# How a Nanobody Meets a Small, Charged Patch

How does a binder hold a surface that offers so little to grip? The target is the aldehyde-activating protein from Gammaproteobacteria. The patch in question combines small residues (glycine, serine, cysteine) with lysines, a histidine and a glutamate. Small residues give a side chain little to lean on, and charged ones call for suitable partners. The binder is a nanobody, which meets the patch with three loops, CDR1 to CDR3, and part of its framework.

Target sequence: MNYSSTCSCGKVAIKISLPKNIEEYEPRACDCDFCMARSLSYLSDSNGQLKVYHSSELEPFKQGSEQASFWQCSSCHDLVVVTCEIDNHTKGAINARMFEKQYNLKPAVSVSPKTLAPEEKLNRWNTVWLKVEFCD

Starting nanobody: EVQLVESGGGLVQAGGSLRLSCAASGFTFRVIAMTWYRQAPGKEREWVAAILGNGRTNYADSVKGRFTISRDNSKNTVYLQMNSLKPEDTAVYYCNVLEYSDSGTFLEYWGQGTQVTVSS

Predicted complex (target, then binder):
Amino acid sequence: MNYSSTCSCGKVAIKISLPKNIEEYEPRACDCDFCMARSLSYLSDSNGQLKVYHSSELEPFKQGSEQASFWQCSSCHDLVVVTCEIDNHTKGAINARMFEKQYNLKPAVSVSPKTLAPEEKLNRWNTVWLKVEFCD
Amino acid sequence: EVQLVESGGGLVQAGGSLRLSCAASGFTFRVIAMTWYRQAPGKEREWVAAILGNGRTNYADSVKGRFTISRDNSKNTVYLQMNSLKPEDTAVYYCNVLEYSDSGTFLEYWGQGTQVTVSS
Repeated sequence: MNYSSTCSCGKVAIKISLPKNIEEYEPRACDCDFCMARSLSYLSDSNGQLKVYHSSELEPFKQGSEQASFWQCSSCHDLVVVTCEIDNHTKGAINARMFEKQYNLKPAVSVSPKTLAPEEKLNRWNTVWLKVEFCD
Repeated sequence: EVQLVESGGGLVQAGGSLRLSCAASGFTFRVIAMTWYRQAPGKEREWVAAILGNGRTNYADSVKGRFTISRDNSKNTVYLQMNSLKPEDTAVYYCNVLEYSDSGTFLEYWGQGTQVTVSS
């Protein structure tokens, strides 16, 4: 099933392919201070794919353990996607807010990835995150 | 060719209101967003509000609840109603149109800007 959205100002567009209806997913809300302060939650599926268009309009930054990159729009500062590099492949999770105005998403569930060792965190991301392609 | 004509700027006291207009014409492709940006002296241009091609509206946190973007589809005009104005809202306000070209790239157009000055 294919879905599309943009950031708030429209400069960054995304297309996501998911094996299930997007409304069947439970967004995951990280309980770290950064994510809680911004009310962030994420969607992913290891059998899905995310394409991010006009990725030159995104700026990356790091938080916490700095294992993942957070990508925000340089114009409206919406957080679009969080990614990591695993074996020369980009894996990631999309900010659920990208779809919350278009779909009736389920309530987010709290998760605590910070309680995992660094290698355990990477292994989890590799098994649950989307394949991500940045397109210009 | 896309043409953007802005109006409605001026001087107003804090707590006052202004309504900006941007008349847009000449679109040849699908409009992605019609947007207001602003730039204060010595600062970078910042995004203020957008109305997307599907009609949804989005606002920067600094203006949420005070500003309202709207569109008159029959006139291809976007408006920015600015209420409860503060001195920090003082800036040149720019109308921006983003459309999707048939080659798959963005085409971005800017108006000339209109000055908004909010006195304390």

What does the starting design do here? In CDR1, the binder's Ile32 packs on the target's Gly10. In the framework, Trp47 packs on Ser8, Cys9 and Cys76. In CDR2, Arg56 packs on Lys101, the backbone of Thr57 hydrogen-bonds to Lys101, and Asn58 hydrogen-bonds to both Lys101 and the backbone of Ser8. In CDR3, Leu98 covers Gly10 and Lys11, Tyr100 packs on His54, Phe106 packs on Lys11 and His54, and Glu108 forms a salt bridge with Lys11. Every structure and every outcome below is computed, not measured, and any of them may be mistaken.

## Where CDR2 and CDR3 flank the patch

What if both loops change shape at once? The first step makes L52F/G104P/F106M. Leu52, in CDR2, lightly touches the target's Thr6, Ser8 and Gly10. In CDR3, Gly104 grazes His54, and Phe106 packs on Lys11 and His54. Predicted affinity falls sharply, so the working design stays as it was. The model cannot place this variant with confidence, leaving no new contacts to read. One possible reason is that methionine has no aromatic ring to set against His54.

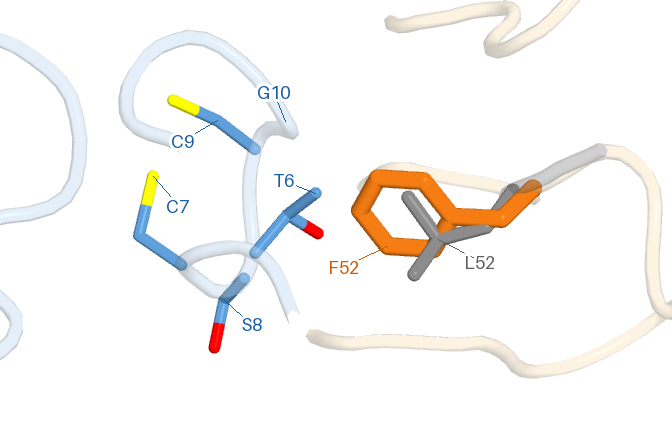
L52F near the target's Thr6, Cys7, Ser8, Cys9 and Gly10, with the old side chain gray, the new one orange and the target's residues blue. Only one of the repeated predictions is pictured each time, with dashes for its possible hydrogen bonds; only those that persist from model to model count as bonds in the text.

Can the two loops trade their side chains for others of quite different character? This step makes L52V/R56Y/Y100R, replacing the light touch of Leu52, the packing of Arg56 on Lys101 and that of Tyr100 on His54. The trio is disfavored by the calculation, and the working design is kept. The pose shifts: Val52 still only brushes the patch, Tyr56 packs on Gln102 instead, Arg100 merely grazes Tyr53, and Ile32 loses Gly10. A positive charge at position 100 may suit this lysine-bearing surface poorly.

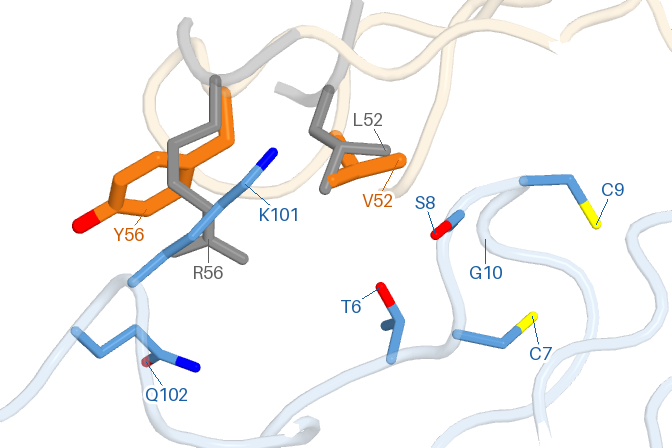
L52V and R56Y near the target's Ser8, Gly10, Lys101 and Gln102.

What does a charge do beside the target's cysteine? Here T35I/A50E/F106L are made together. Thr35 in CDR1 lightly touches Cys9, Ala50 in CDR2 lightly touches Ser8 and Cys9, and Phe106 packs on Lys11 and His54. The variant is much less likely to bind, by the model, and is set aside. Again no reliable pose emerges. Glutamate is larger than alanine and charged, which may not suit the small residues facing position 50.

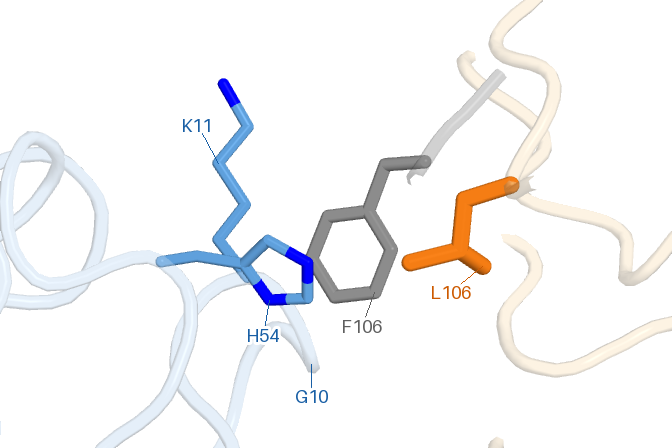
F106L near the target's Gly10, Lys11 and His54.

## Around Ser8, Cys9 and Gly10

Does the exact shape of a greasy side chain matter over a glycine? The next step swaps two such shapes, I32L/L98I, where Ile32 packs on Gly10 and Leu98 on Gly10 and Lys11. Binding is predicted to be impaired, and the working design does not change. Leu32 finds no steady partner, and Ile98 keeps only Lys11. Yet Thr35 gains a side-chain hydrogen bond to the backbone of Cys9, Trp47 reaches Ser75, and Ala50 packs on Cys9. With losses and gains side by side, the contacts alone do not settle the reason.

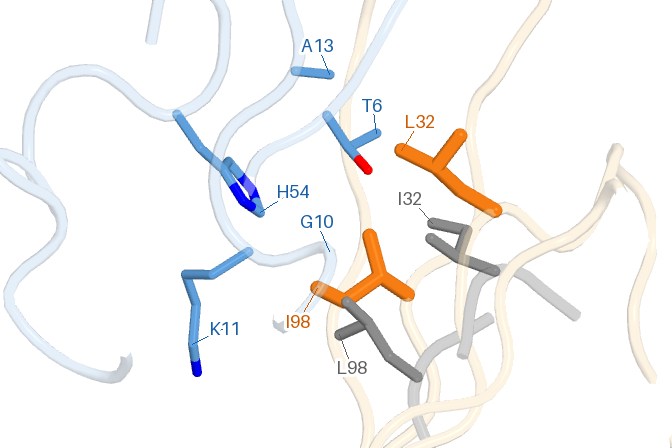
L98I and I32L near the target's Gly10, Lys11 and His54.

How much positive charge can this side of the nanobody carry? Consider A33P/T35R/N58R. Ala33 and Thr35 lightly touch Cys9, while Asn58 packs on Ser8 and hydrogen-bonds to that residue's backbone and to Lys101. Predicted affinity drops steeply, and the substitutions are not carried forward. The model offers no trustworthy placement. Arginine at 58 would bring a positive charge close to Lys101, a plausible source of repulsion, though three changes came at once.

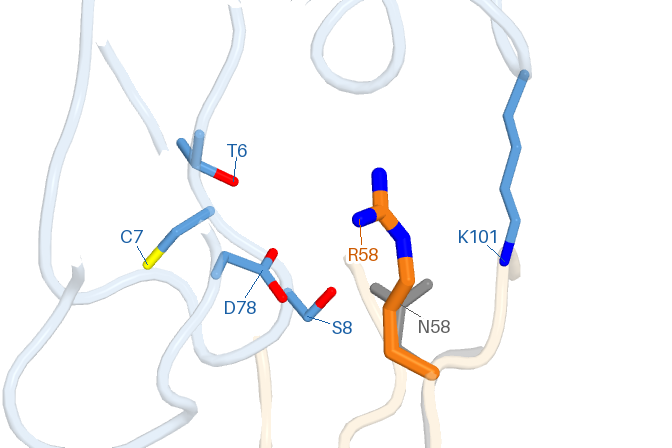
N58R near the target's Ser8, Asp78 and Lys101.

And if the charge sits in the middle of CDR2? This step makes A50R/L52N. Ala50 has its light touch on Ser8 and Cys9, and Leu52 on Thr6, Ser8 and Gly10. The pair is strongly disfavored by the calculation, so the working design stands. No confident arrangement is found for either new residue. Arginine is far bulkier than alanine as well as charged, and that may be too much for this spot.

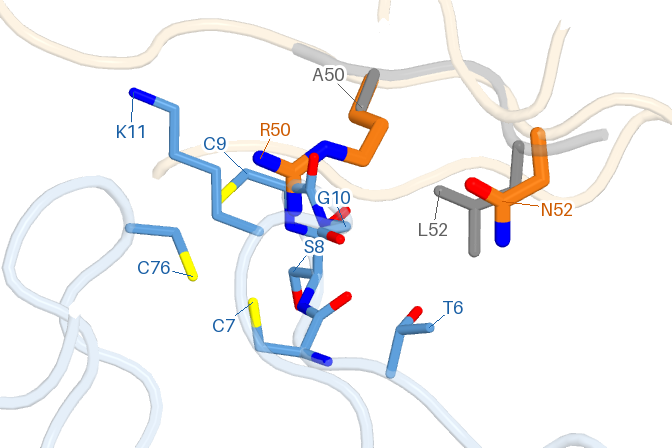
A50R and L52N near the target's Ser8, Cys9, Gly10 and Cys76.

## From Lys101 across to His54 and Glu57

Must position 56 hold Lys101, and what could a hydroxyl add at 106? The step is R56S/N58H/F106Y. Arg56 packs on Lys101, Asn58 serves Ser8 and Lys101, and Phe106 packs on Lys11 and His54. Predicted affinity barely moves, and the working design is retained. Ser56 makes no steady contact, His58 packs on Ser8 and Lys101 without the hydrogen bonds, and Ile32 lets go of Gly10. Tyr106 leaves Lys11 but packs on His54 and Glu57 and hydrogen-bonds to Glu57, which may offset the losses.

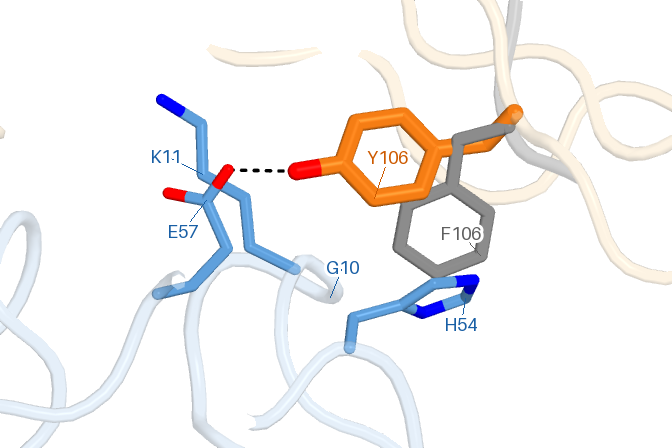
F106Y near the target's Lys11, His54 and Glu57.

Can residues that touch nothing still matter? T105S/L107Q replaces two CDR3 residues without steady target contacts. The pair is predicted to improve binding and becomes the new working design. Ser105 now grazes His54, while Gln107 still has no steady partner. Such slight contact does not explain the gain. Trading a greasy leucine for a polar glutamine may simply suit an exposed loop better.

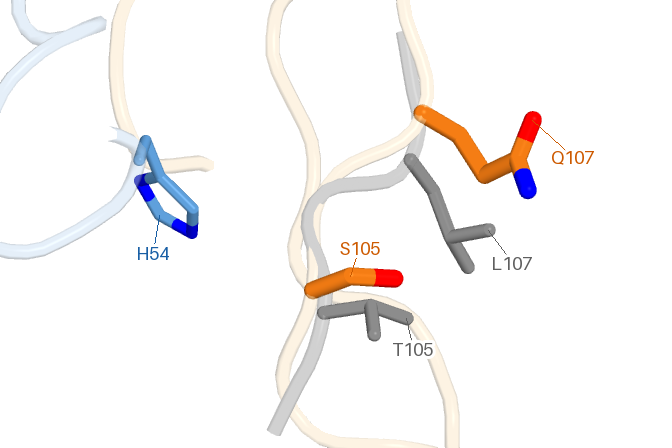
T105S and L107Q near the target's His54.

What follows when several hydrophobic contacts are trimmed together? On the new working design comes L52V/L98N/F106Y. Leu52 brushes Thr6, Ser8, Cys9 and Gly10, Leu98 packs on Gly10 and Lys11, and Phe106 now packs on Lys11, His54 and Glu57. The variant is less likely to bind, by the model, and is dropped. Val52 and Asn98 touch only lightly, and Tyr106 keeps just His54. Ile32 loses Gly10, and the backbone of Thr57 loses Lys101. Gains by Thr35 and Ala50 at Cys9, and by Tyr100 at Tyr53, apparently do not make up for this, but no single substitution can be blamed.

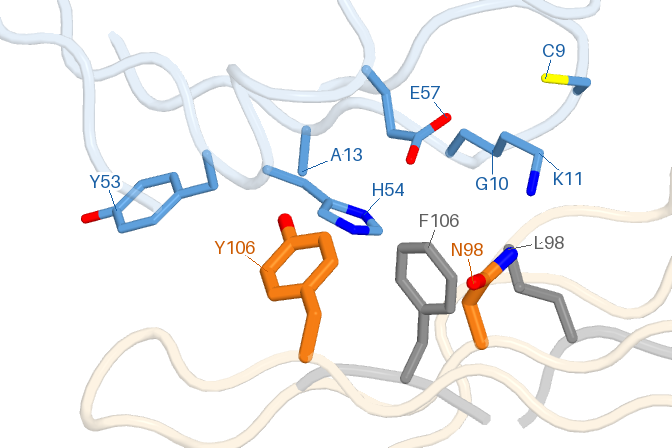
F106Y and L98N near the target's Gly10, Lys11, His54 and Glu57.

What if position 106 changes in the same way, but in different company? A50S/R56Q/F106Y replaces Ala50, which grazes Ser8 and Cys9, Arg56, which packs on Lys101, and Phe106, which packs on Lys11, His54 and Glu57. Predicted affinity rises, and this becomes the working design. Ser50 keeps the same light touches, and Gln56 still packs on Lys101. Tyr106 gives up Lys11 but packs on His54 and Glu57 and hydrogen-bonds to Glu57. That added polar partner may help, though the three changes are not separated.

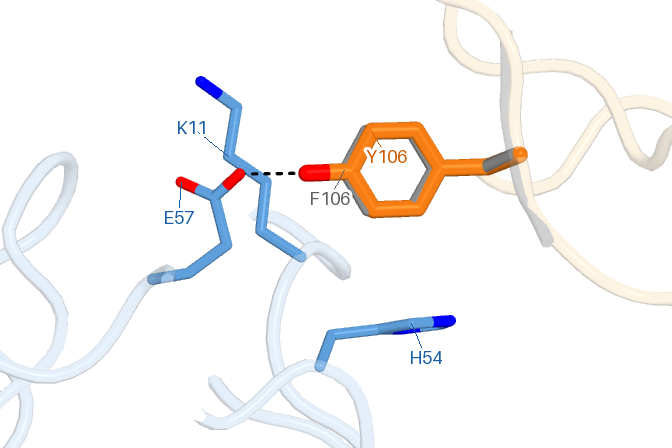
F106Y near the target's Lys11, His54 and Glu57.

## Positions 98 and 100 and their neighbors

Does Tyr100 need its hydroxyl? The step is L52V/L98N/Y100F. Leu52 has its light touches, Leu98 packs on Gly10 and Lys11, and Tyr100 at this stage has no steady target contact. Binding is predicted to be impaired, and the working design holds. Phe100 packs on Tyr53, Ala33 on Gly10, and the side chains of Thr35 and Ser50 hydrogen-bond to the backbone of Cys9. Against that, Asn98 only grazes Gly10, Thr57 loses Lys101, and Tyr106 loses Glu57. The balance of contacts gives no clear reason.

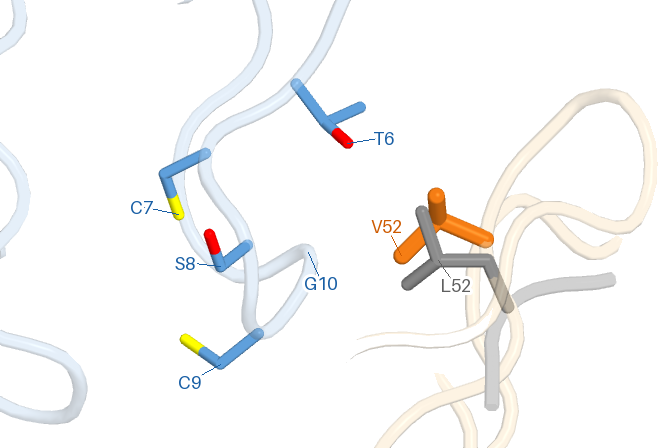
L52V near the target's Thr6, Ser8, Cys9 and Gly10.

What if the same ring comes with a change in CDR1? I32V/Y100F alters Ile32, which packs on Gly10, and Tyr100, still without a steady partner. The calculation disfavors the pair heavily, and neither is kept. The variant has no dependable pose. Valine is smaller than isoleucine and may cover Gly10 less well, but that remains a guess.

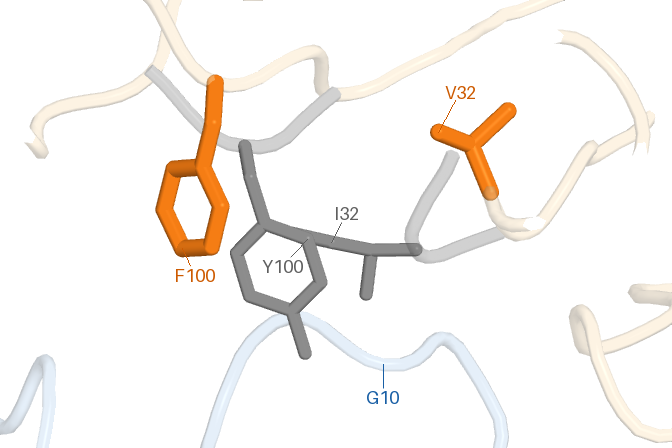
Y100F and I32V near the target's Gly10.

And with Leu52 and Ile32 both left alone? This step makes F29G/L98N/Y100F. Phe29 in CDR1 and Tyr100 have no steady target contact, and Leu98 packs on Gly10 and Lys11. The trio is favored by the calculation and becomes the working design. Phe100 now packs on Ala13, Lys15 and Tyr53, Tyr37 on Lys11, and the side chains of Thr35 and Ser50 hydrogen-bond to the backbone of Cys9. Asn98 grazes Gly10, Lys11 and His54, and Gly29 touches nothing. The contacts of Thr57 with Lys101 and Tyr106 with Glu57 are gone. A nonpolar aromatic ring against Ala13 and Tyr53 is a likely contributor.

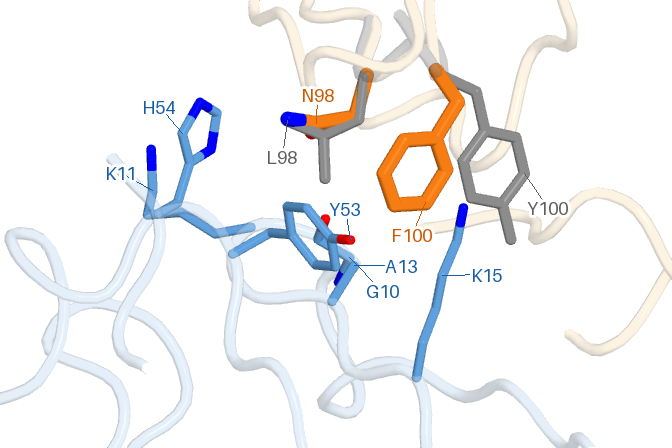
L98N and Y100F near the target's Ala13, Lys15, Tyr53 and His54, with the old binder laid onto the new pose.

## Cys9 and the corner by Tyr53 and His54

Is the hydrogen bond to Cys9 essential? T35V/Q107M tests Thr35, whose side chain bonds to the Cys9 backbone, and Gln107, which grazes His54. The model sees almost no difference, so the working design remains. Val35 touches Cys9 only lightly, and Met107 still grazes His54. Valine is close to threonine in size, which may soften the loss of the bond.

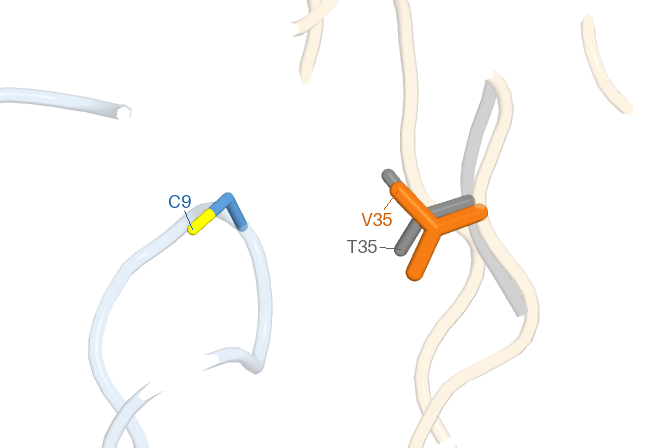
T35V near the target's Cys9.

How much rests on Tyr106 by now? L52F/N58T/Y106L replaces Leu52, with its light touches on Thr6, Ser8 and Gly10, and Asn58, which packs on Ser8 and hydrogen-bonds to its backbone. It also replaces Tyr106, whose side chain hydrogen-bonds to the Gly10 backbone and packs on Ala13, Tyr53 and His54, while its own backbone bonds to His54. Predicted affinity collapses, and the working design is untouched. No pose can be trusted. Leucine has neither ring nor hydroxyl, which probably matters at 106.

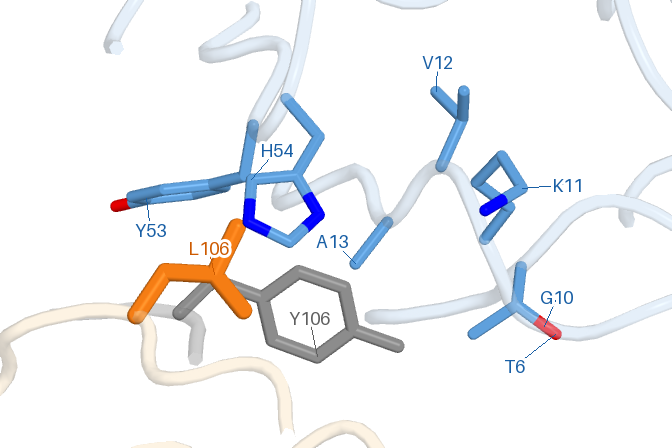
Y106L near the target's Gly10, Ala13, Tyr53 and His54.

Would a hydroxyl without the ring do? L52T/Y106S alters the lightly touching Leu52 and the same well-connected Tyr106. The variant is far less likely to bind, by the model, and the working design is again kept. Its placement is uncertain too. Serine is polar but small, so it probably cannot replace the tyrosine's broad packing.

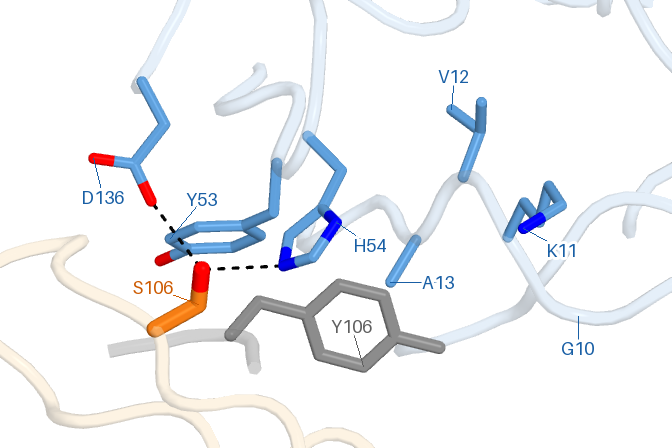
Y106S near the target's Gly10, Ala13, Tyr53 and His54.

The best design overall is therefore the one that took in F29G/L98N/Y100F, on top of T105S/L107Q and A50S/R56Q/F106Y. Its predicted affinity is far above that of the starting nanobody.

Final nanobody: EVQLVESGGGLVQAGGSLRLSCAASGFTGRVIAMTWYRQAPGKEREWVASILGNGQTNYADSVKGRFTISRDNSKNTVYLQMNSLKPEDTAVYYCNVNEFSDSGSYQEYWGQGTQVTVSS

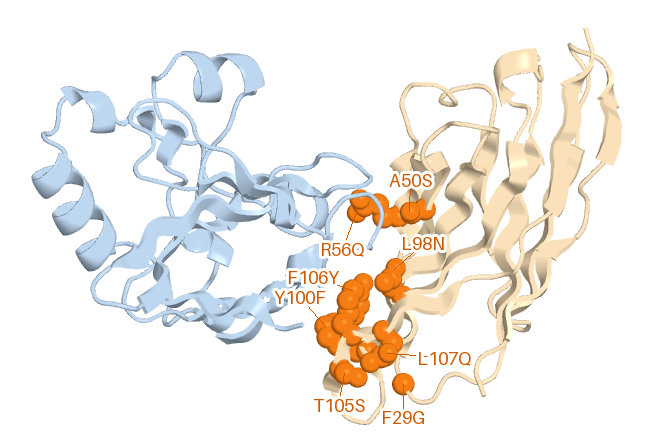
The whole final complex, with the target pale blue, the binder pale orange, and the side chains that differ from the start shown as orange spheres.

## What this target wants from a binder

Which positions carry the predicted interface? In CDR3, the predictions favor an aromatic residue at 106, best seen in tyrosine, which reaches Gly10, Ala13, Tyr53 and His54. Methionine, leucine and serine there all came with steep predicted losses, though always alongside other changes. Position 100 suits phenylalanine against Ala13, Lys15 and Tyr53, but only in the right company, since the same substitution also appeared in two weaker variants. Asparagine at 98 is just as dependent on context. Glu108, never varied, pairs with Lys11, although it also sits near the like-charged Glu57.

In CDR2, position 50 wants something small: serine was accepted, while glutamate and arginine came with large losses. Leu52 is best left alone, because every variant that changed it fell, even if none changed it by itself. Asn58 serves Ser8 well; histidine was tolerated in company, while arginine and threonine appeared only in poor variants. Position 56 accepts glutamine against Lys101.

In CDR1, Ile32 is safest unchanged, and threonine or valine can serve at 35. Trp47, also never varied, covers Ser8, Cys9, Ser75 and Cys76. Overall, the predictions favor aromatic rings by Tyr53 and His54 and small or polar side chains by Ser8 and Cys9. They advise against new charge or bulk near Cys9.